# Antibody Fv variants against a DUF4177 domain-containing protein

The target was a DUF4177 domain-containing protein from Paenibacillaceae.

Target sequence: MKFEYTTLNKKVDSYGVSYFMDERAHLPKFNDISLIRVLNILGDQGWELVVKENPNTYILKRQLK

Starting Fv, numbered sequentially along each chain: VH: QVQLVQSGAEVKKPGSSVKVSCKASGGSLGDSVISWVRQAPGQGLEWMGWILLDDNEKNYAQKFQGRVIITADESSNTAYMELNSLKSEDTAVYYCAKLNLRDPDDEDYLRYKRQEIWGQGTMVTVSS VL: DIVLTQTPLSLPVSLGDQASISCRSSQSTLYYNGKDKLHWYLQKPGQSPKLLIYKVSYRESGVPDRFSGSGSGTDFTLKISRVEAEDLGVYFCSQNDYDGTDTFGAGTKLELK

Modelled complex:
Amino acid sequence: MKFEYTTLNKKVDSYGVSYFMDERAHLPKFNDISLIRVLNILGDQGWELVVKENPNTYILKRQLK
Amino acid sequence: QVQLVQSGAEVKKPGSSVKVSCKASGGSLGDSVISWVRQAPGQGLEWMGWILLDDNEKNYAQKFQGRVIITADESSNTAYMELNSLKSEDTAVYYCAKLNLRDPDDEDYLRYKRQEIWGQGTMVTVSS
Amino acid sequence: DIVLTQTPLSLPVSLGDQASISCRSSQSTLYYNGKDKLHWYLQKPGQSPKLLIYKVSYRESGVPDRFSGSGSGTDFTLKISRVEAEDLGVYFCSQNDYDGTDTFGAGTKLELK
Repeated sequence: MKFEYTTLNKKVDSYGVSYFMDERAHLPKFNDISLIRVLNILGDQGWELVVKENPNTYILKRQLK
Repeated sequence: QVQLVQSGAEVKKPGSSVKVSCKASGGSLGDSVISWVRQAPGQGLEWMGWILLDDNEKNYAQKFQGRVIITADESSNTAYMELNSLKSEDTAVYYCAKLNLRDPDDEDYLRYKRQEIWGQGTMVTVSS
Repeated sequence: DIVLTQTPLSLPVSLGDQASISCRSSQSTLYYNGKDKLHWYLQKPGQSPKLLIYKVSYRESGVPDRFSGSGSGTDFTLKISRVEAEDLGVYFCSQNDYDGTDTFGAGTKLELK
């Protein structure tokens, strides 16, 4: 089995929450959505949470065909 | 319609602490960002910190680091801001503000309207 | 620390005038993917502040289209195309830093001549 890995980064301030994939790809469709809900949406795409590396960084994996 | 109702005015002595409450009425605090902002009489706004309720992430302004504690209690639907070691310059109106997060699982989530609501403010007076 | 400088501190107007309020940041407001995190609030007398404009130019729900925001980098402007009595009060700009902290400007009082 082969897997691909990425990071999901969460940024929070008083005006909202935003998410980035691989530290550079902003995911504007996830703006102001709680992390659990984002993980559920990404899970429908095959992404699985591996580990929370720090307060705002999450490593995800997805199985390659 | 959610409203934020804050606790009543307080008069405190220097060196004491104050804990201001911010209760959601007509709904839940839910998954939201709760921010605390103060305004000294005749002055501008000063950000104190926020809490993200979905995972309890917090951030405090450097000026208040070590003196401020922001918490929330889901069972009472209330957020709190505690300010310790009070000084006369802490005399201000203290506001809480709530930013609601979107629910992508709602069938009609496109009707989500970003809205930031504010409590009525709590006057805290620090005097000898 | 970011400093937001608002000018003018007081802006006397007549009803129907166009009004323009400036906010200058000591540091660029770019946050992620090149977007600016600069916001505008109105505090009417005896009321809590209310958000008007977020991320430079987006109007909060229920805000009339006579309010518009513009700018980039360090220089930002709020414009009111025709001032109405309900627009009087103190306007604050605010900025998020990339570390999640906020700063407010000192405010601009919009008042009748």

All structures and changes in binding described here were computational predictions, and none was checked by experiment.

## Heavy CDR-H3 and CDR-H2

The first variant combined heavy P104->V and R114->Q in CDR-H3 and ranked worse than the starting design, which remained the incumbent. Heavy P104 had rested against target I33, R37 and I41, while heavy R114 hydrogen-bonded to the backbone of target Y15. The variant could not be placed reliably on the target. Losing proline's rigidity or arginine's reach may have mattered, but the swaps were not separated.

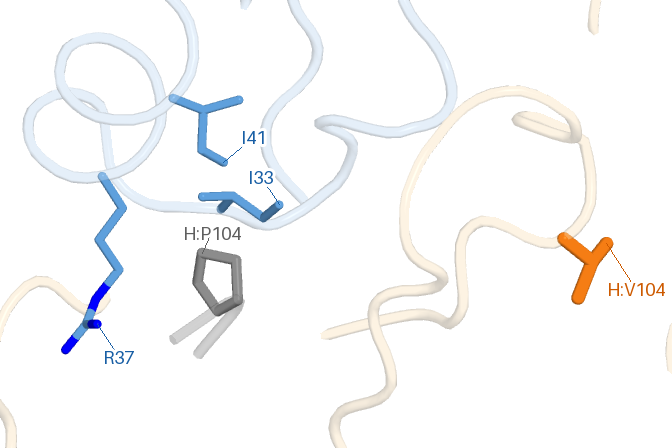
Heavy P104->V, laid onto the earlier pose near target I33, R37 and I41, with the old side chain gray, the new one orange and target residues blue. Only one of the repeated predictions is pictured each time, with dashes for its possible hydrogen bonds; a bond that most other predictions lack is treated as absent in the text.

Heavy D55->Y, alone in CDR-H2, was predicted to bind more weakly. The aspartate had formed a salt bridge with target K10, which a bulky, neutral tyrosine could not reproduce. No dependable pose emerged, so this explanation remained an inference.

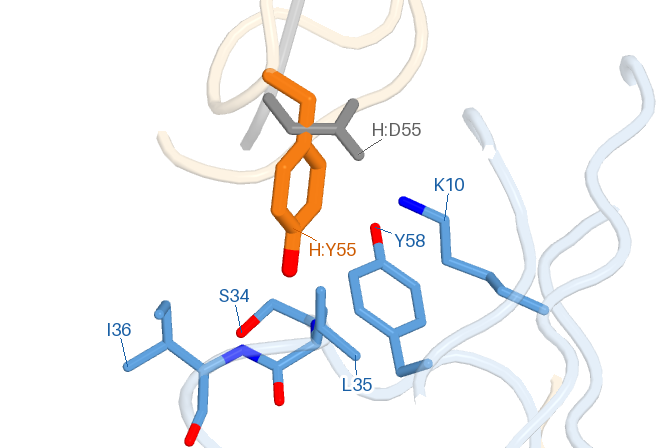
Heavy D55->Y, laid onto the earlier pose near target K10, L35 and Y58.

## Loops around target residues 12 to 16

A variant carrying heavy V33->I with light Y32->S and N96->S ranked better and became the incumbent. In CDR-H1, heavy V33 had touched target S14, whereas the longer isoleucine lay against G16. In CDR-L3, light S96 kept the asparagine's contacts with target D13 and Y15 and added a hydrogen bond to D13. Light position 32 made no lasting contact in either form. Heavy E57 lost its contacts with target V12 and N56, and no single swap could be credited with the gain.

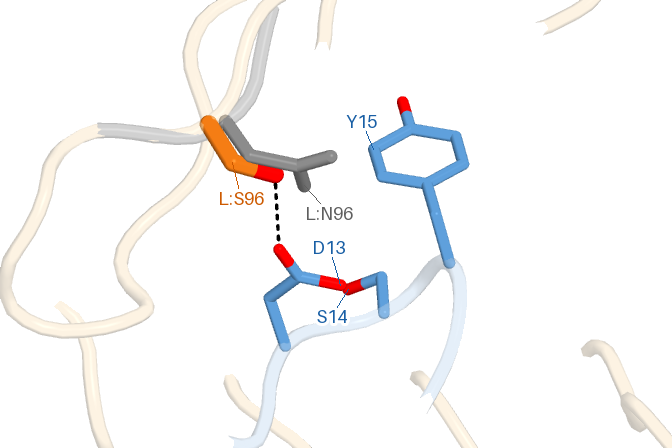
Light N96->S beside target D13, S14 and Y15.

Heavy E116->Q in CDR-H3 was predicted to stabilize the complex and was carried forward. The glutamate had only grazed target S14, and the glutamine grazed S14 and Y15. Heavy E57 regained its hydrogen bond to target N56, while light S96 lost its bond to D13. These contacts explained little, though removing a charge near neutral target residues may have lowered the cost of excluding water.

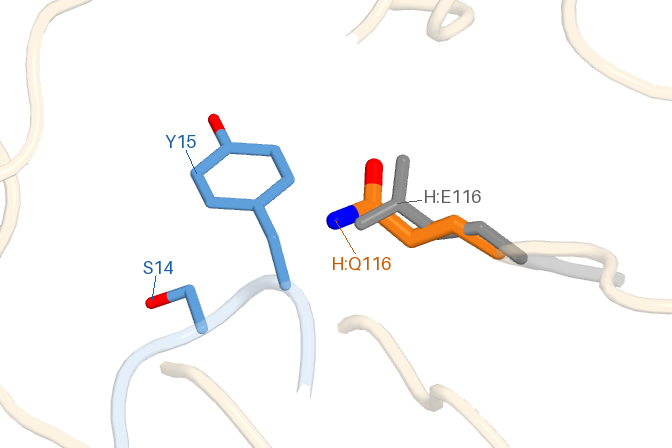
Heavy E116->Q beside target S14 and Y15.

Heavy I33->Y and D105->S, together with light D102->E, ranked far worse than the incumbent. The tyrosine lay along target V12, D13 and S14 and hydrogen-bonded to the V12 backbone, but heavy W50 lost its hold on that same stretch, suggesting that the new ring displaced it. Light E102 hydrogen-bonded to target Y15, where the aspartate had bonded to S14. Heavy position 105 had no persistent contact before or after.

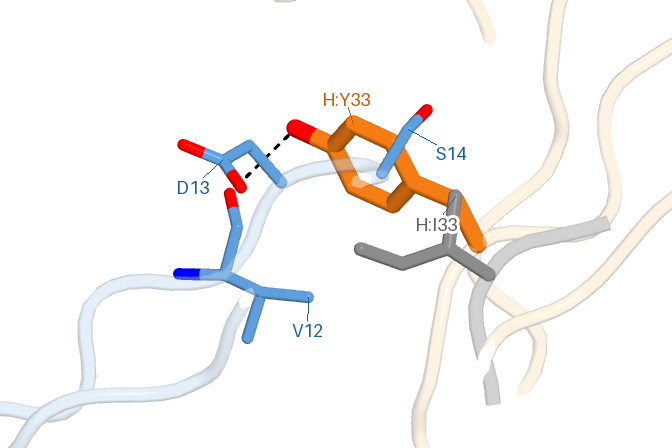
Heavy I33->Y near target V12, D13 and S14, with the old binder laid onto the new pose.

## Polar contacts of the heavy and light chains

Weaker binding was predicted for heavy D55->N and L101->M with light D102->S. The heavy 55 salt bridge to target K10 faded to a glancing contact, although heavy D54 picked up that lysine. In CDR-H3, methionine met target V17, D32 and I33, where leucine had met D32 and S34. Light S102 lacked the aspartate's hydrogen bond to target S14. Either lost carboxylate might have contributed.

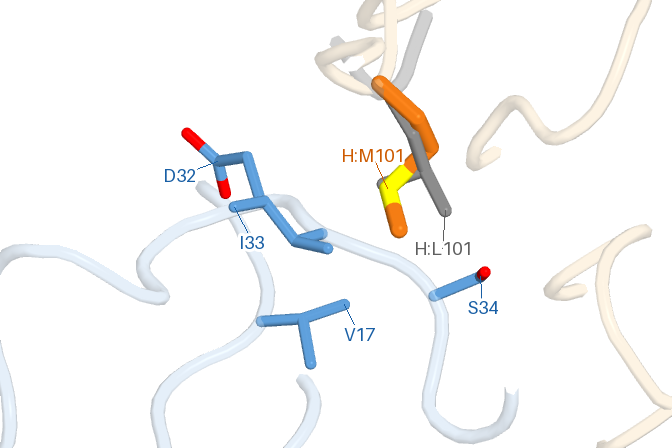
Heavy L101->M among target V17, D32, I33 and S34.

Heavy K58->T in CDR-H2 left the ranking essentially unchanged and was not kept. Neither side chain engaged the target consistently, which probably explained the tolerance, even though heavy L52 lost contact with target V17.

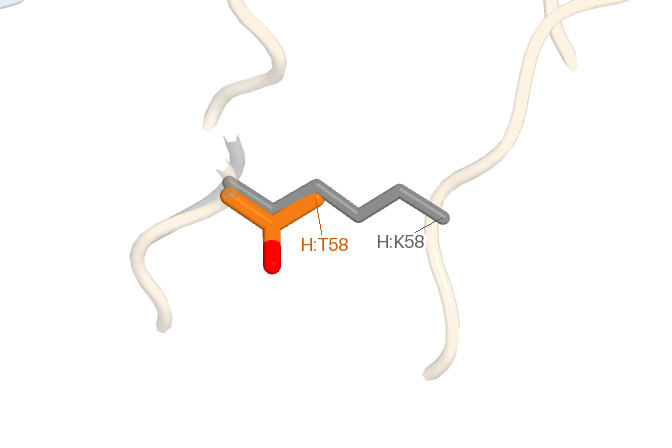
Heavy K58->T, with no target residue close enough to be drawn.

The CDR-L3 pair light Y98->F and D102->G was predicted to destabilize the complex greatly. Phenylalanine retained the tyrosine's contact with target K11 and also reached D13. Glycine, having no side chain, gave up the hydrogen bond to target S14, and new contacts from heavy W47 to S14 and Y15 did not compensate. The missing bond was a plausible cause, though it was not isolated.

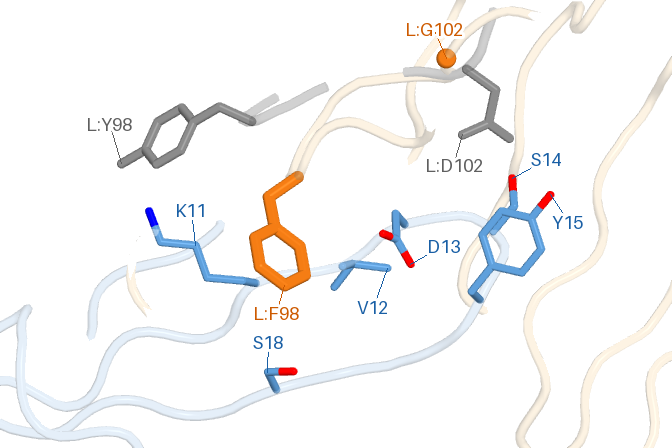
Light Y98->F and D102->G near target K11, D13, S14 and Y15.

Heavy D31->E with light K37->Y ranked worse. In CDR-H1, the longer glutamate formed a salt bridge with target R37, where aspartate had merely brushed S34. In CDR-L1, tyrosine replaced the lysine's salt bridge to target D13 with a hydrogen bond to S18. Gaining a charge pair at one site thus did not ensure a better design overall.

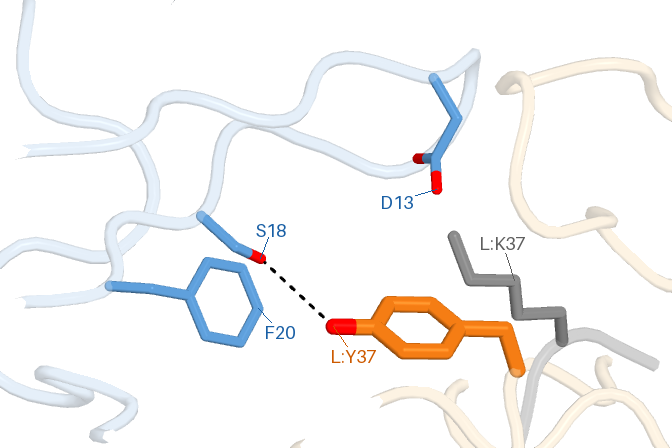
Light K37->Y near target D13, S18 and F20.

## Light CDR-L3 and the heavy-chain loops

The variant with heavy Q116->E and light Y98->W was predicted to bind more weakly. Tryptophan kept the contact with target K11 and added F20, while heavy position 116 stayed at the fringe of target S14 and Y15. Because the earlier single swap had favored glutamine, the restored charge probably contributed, leaving the tryptophan's own effect unknown.

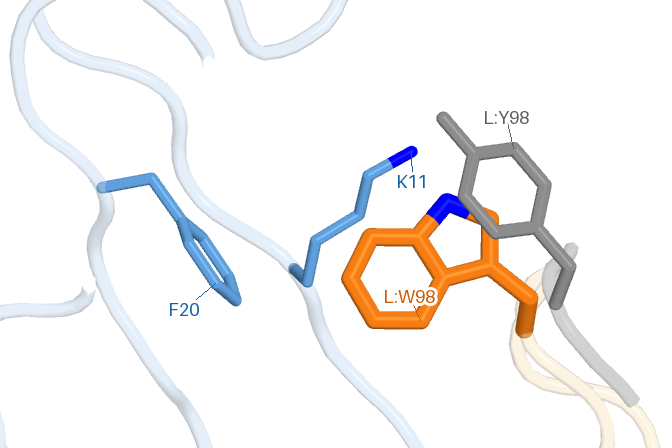
Light Y98->W beside target K11 and F20.

Heavy I33->H and D55->W, combined with light G100->W, ranked far below the incumbent. These swaps put rings in place of the isoleucine against target G16, the aspartate paired with K10 and a CDR-L3 glycine that skimmed V12 and D13. No trustworthy pose resulted, so crowding could only be suspected.

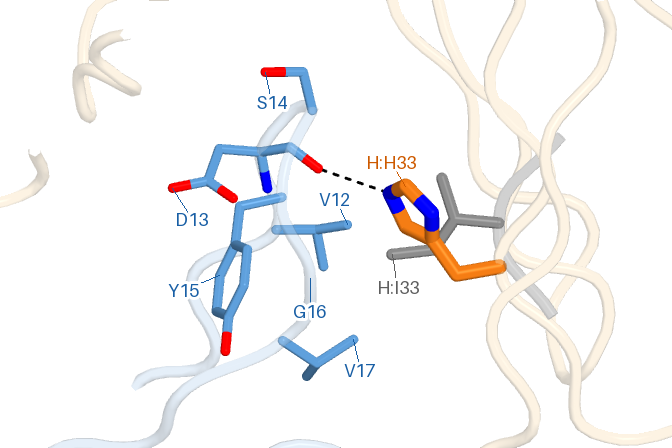
Heavy I33->H near target V12 through V17.

Much weaker binding was predicted for heavy S35->V with light Y98->E and G100->Y. In CDR-H1, valine still touched target S14 but could not make the serine's hydrogen bond. Light E98 hardly reached target K11 despite its complementary charge, and light Y100 found no stable partner. The variant appeared to surrender a polar bond and aromatic packing for nothing in return.

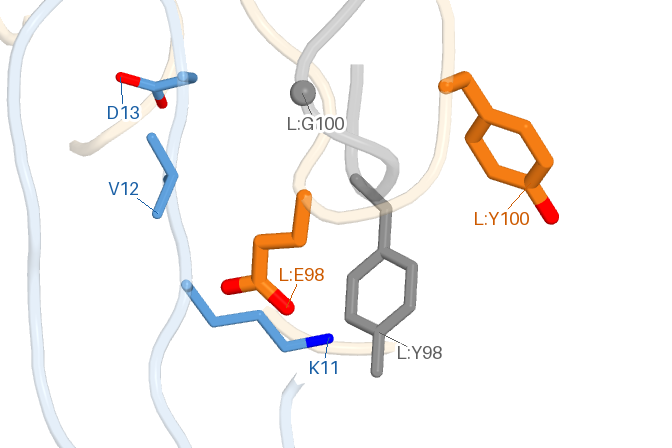
Light Y98->E and G100->Y near target K11, V12 and D13.

Heavy I33->F and D54->L with light G100->F also ranked far worse. In CDR-H2, heavy D54 had lain against target S34 and hydrogen-bonded to the backbone of L35 at the start of a helix, a setting that commonly suits aspartate. Leucine could not make that bond, and the phenylalanines again added bulk near target V12 to G16. With the pose uncertain, the cause stayed unresolved.

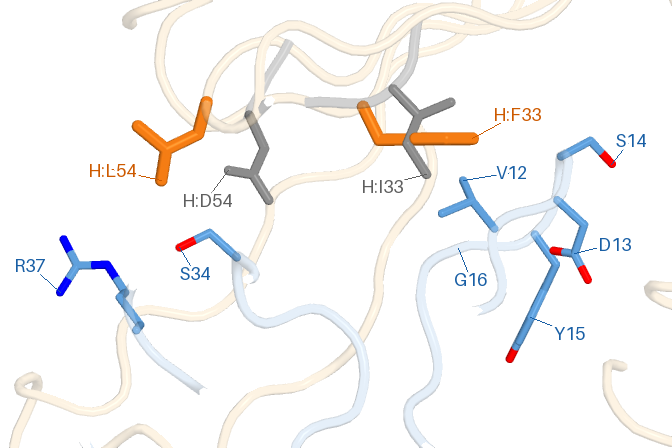
Heavy I33->F and D54->L near target V12 through G16, S34 and R37.

## CDR-H2 and the light-chain pocket for target Y15

Heavy L52->I with light S94->D ranked about level with the incumbent and was not adopted. Isoleucine kept the leucine's contact with target V12 but not V17. Light D94, in CDR-L3, preserved the serine's hydrogen bond to target Y15 and also packed against that residue. Heavy D31 gained a hydrogen bond to target S34 as heavy E57 lost its salt bridge to K10, so gains and losses may have balanced.

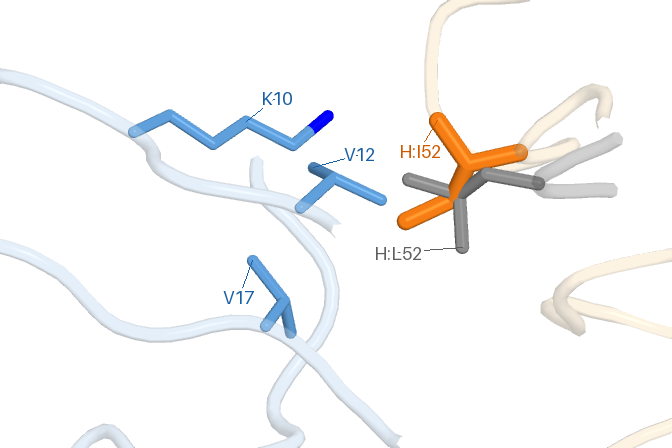
Heavy L52->I near target K10, V12 and V17.

Heavy D55->E with light S94->I and S96->K was predicted to destabilize the complex substantially. Glutamate maintained the salt bridge to target K10, but heavy D54 lost its bond to the L35 backbone. Light I94 could not hydrogen-bond to target Y15, and light K96 stayed against D13 while bonding to the V12 backbone. Heavy W50 and L52 also lost packing, suggesting that the larger side chains disturbed the fit.

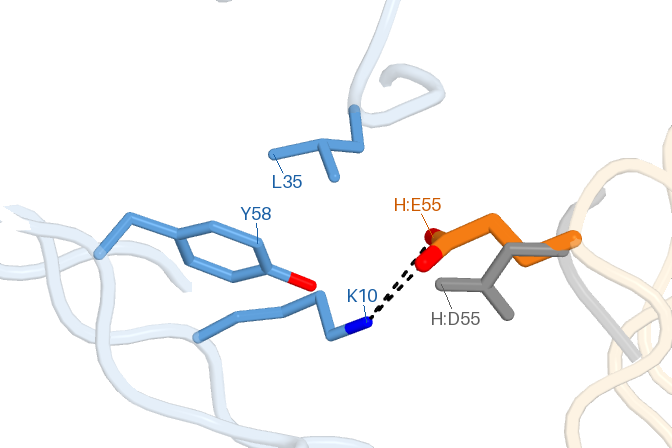
Heavy D55->E near target K10, L35 and Y58.

Heavy E57->Q with light D36->S was predicted to bind more tightly and became the incumbent. In CDR-H2, glutamine exchanged the salt bridge to target K10 for a hydrogen bond, kept the bond to N56 and added packing against P55. Light position 36, in CDR-L1, had no regular contact either way. Heavy D55 gained a hydrogen bond to target Y58, and light Y31 bonded to D13 as light K37 lost its salt bridge there. Less crowding of acidic groups around target K10 may have helped, but neither swap was tested alone.

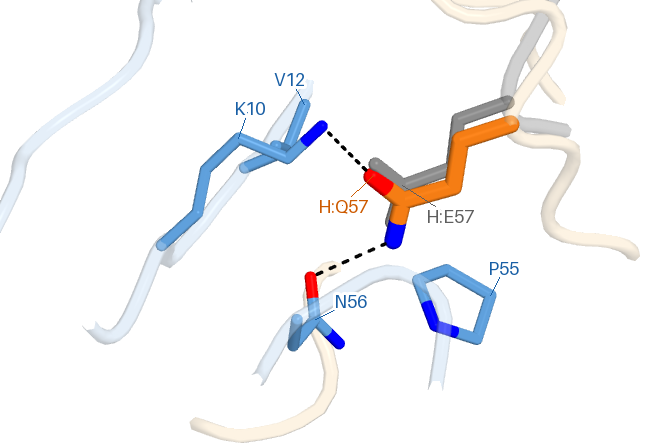
Heavy E57->Q near target K10, V12, P55 and N56.

## The complete interface

The best design carried heavy V33->I, E57->Q and E116->Q with light Y32->S, D36->S and N96->S. It ranked far better than the start, and its interface was predicted with confidence.

Final Fv: VH: QVQLVQSGAEVKKPGSSVKVSCKASGGSLGDSIISWVRQAPGQGLEWMGWILLDDNQKNYAQKFQGRVIITADESSNTAYMELNSLKSEDTAVYYCAKLNLRDPDDEDYLRYKRQQIWGQGTMVTVSS VL: DIVLTQTPLSLPVSLGDQASISCRSSQSTLYSNGKSKLHWYLQKPGQSPKLLIYKVSYRESGVPDRFSGSGSGTDFTLKISRVEAEDLGVYFCSQSDYDGTDTFGAGTKLELK

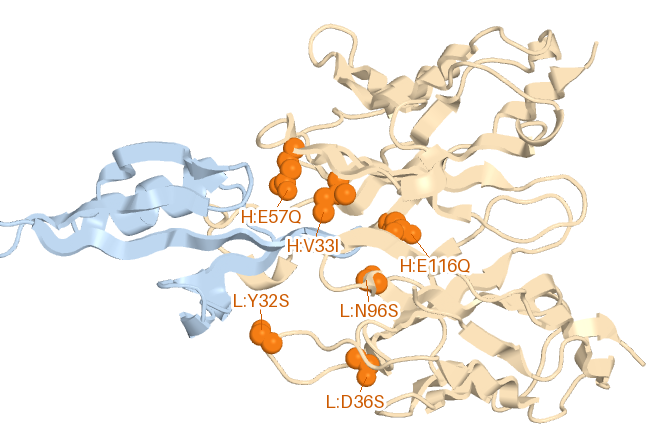
The whole final complex, with the target pale blue, the binder pale orange and side chains differing from the start as orange spheres.

The predictions favored a close, partly polar fit around target V12 to V17. Heavy W50 and L52 supplied hydrophobic packing, with a mid-sized aliphatic residue at heavy 33. Heavy S35 and light D102 hydrogen-bonded to target S14, and light S96 offered a small side chain beside D13. Target Y15 was held by heavy L99 and R114 and light H39, Y41 and L51, while light 94 tolerated serine or aspartate.

Around target K10, the predictions favored aspartate at heavy 55 beside neutral glutamine at heavy 57. Across target K29 to R37, the best design retained heavy D54 and R102 for backbone hydrogen bonds, L101 and P104 for packing, and D105 for a salt bridge. Glutamine was preferred to glutamate at heavy 116.

The changes to avoid were rings at heavy 33, heavy 55 or light 100, replacement of light D102, and nonpolar substitutes for heavy S35, heavy D54 or light S94. Apart from heavy D55->Y, those warnings came from combined swaps and so described trends in the predictions, not isolated effects.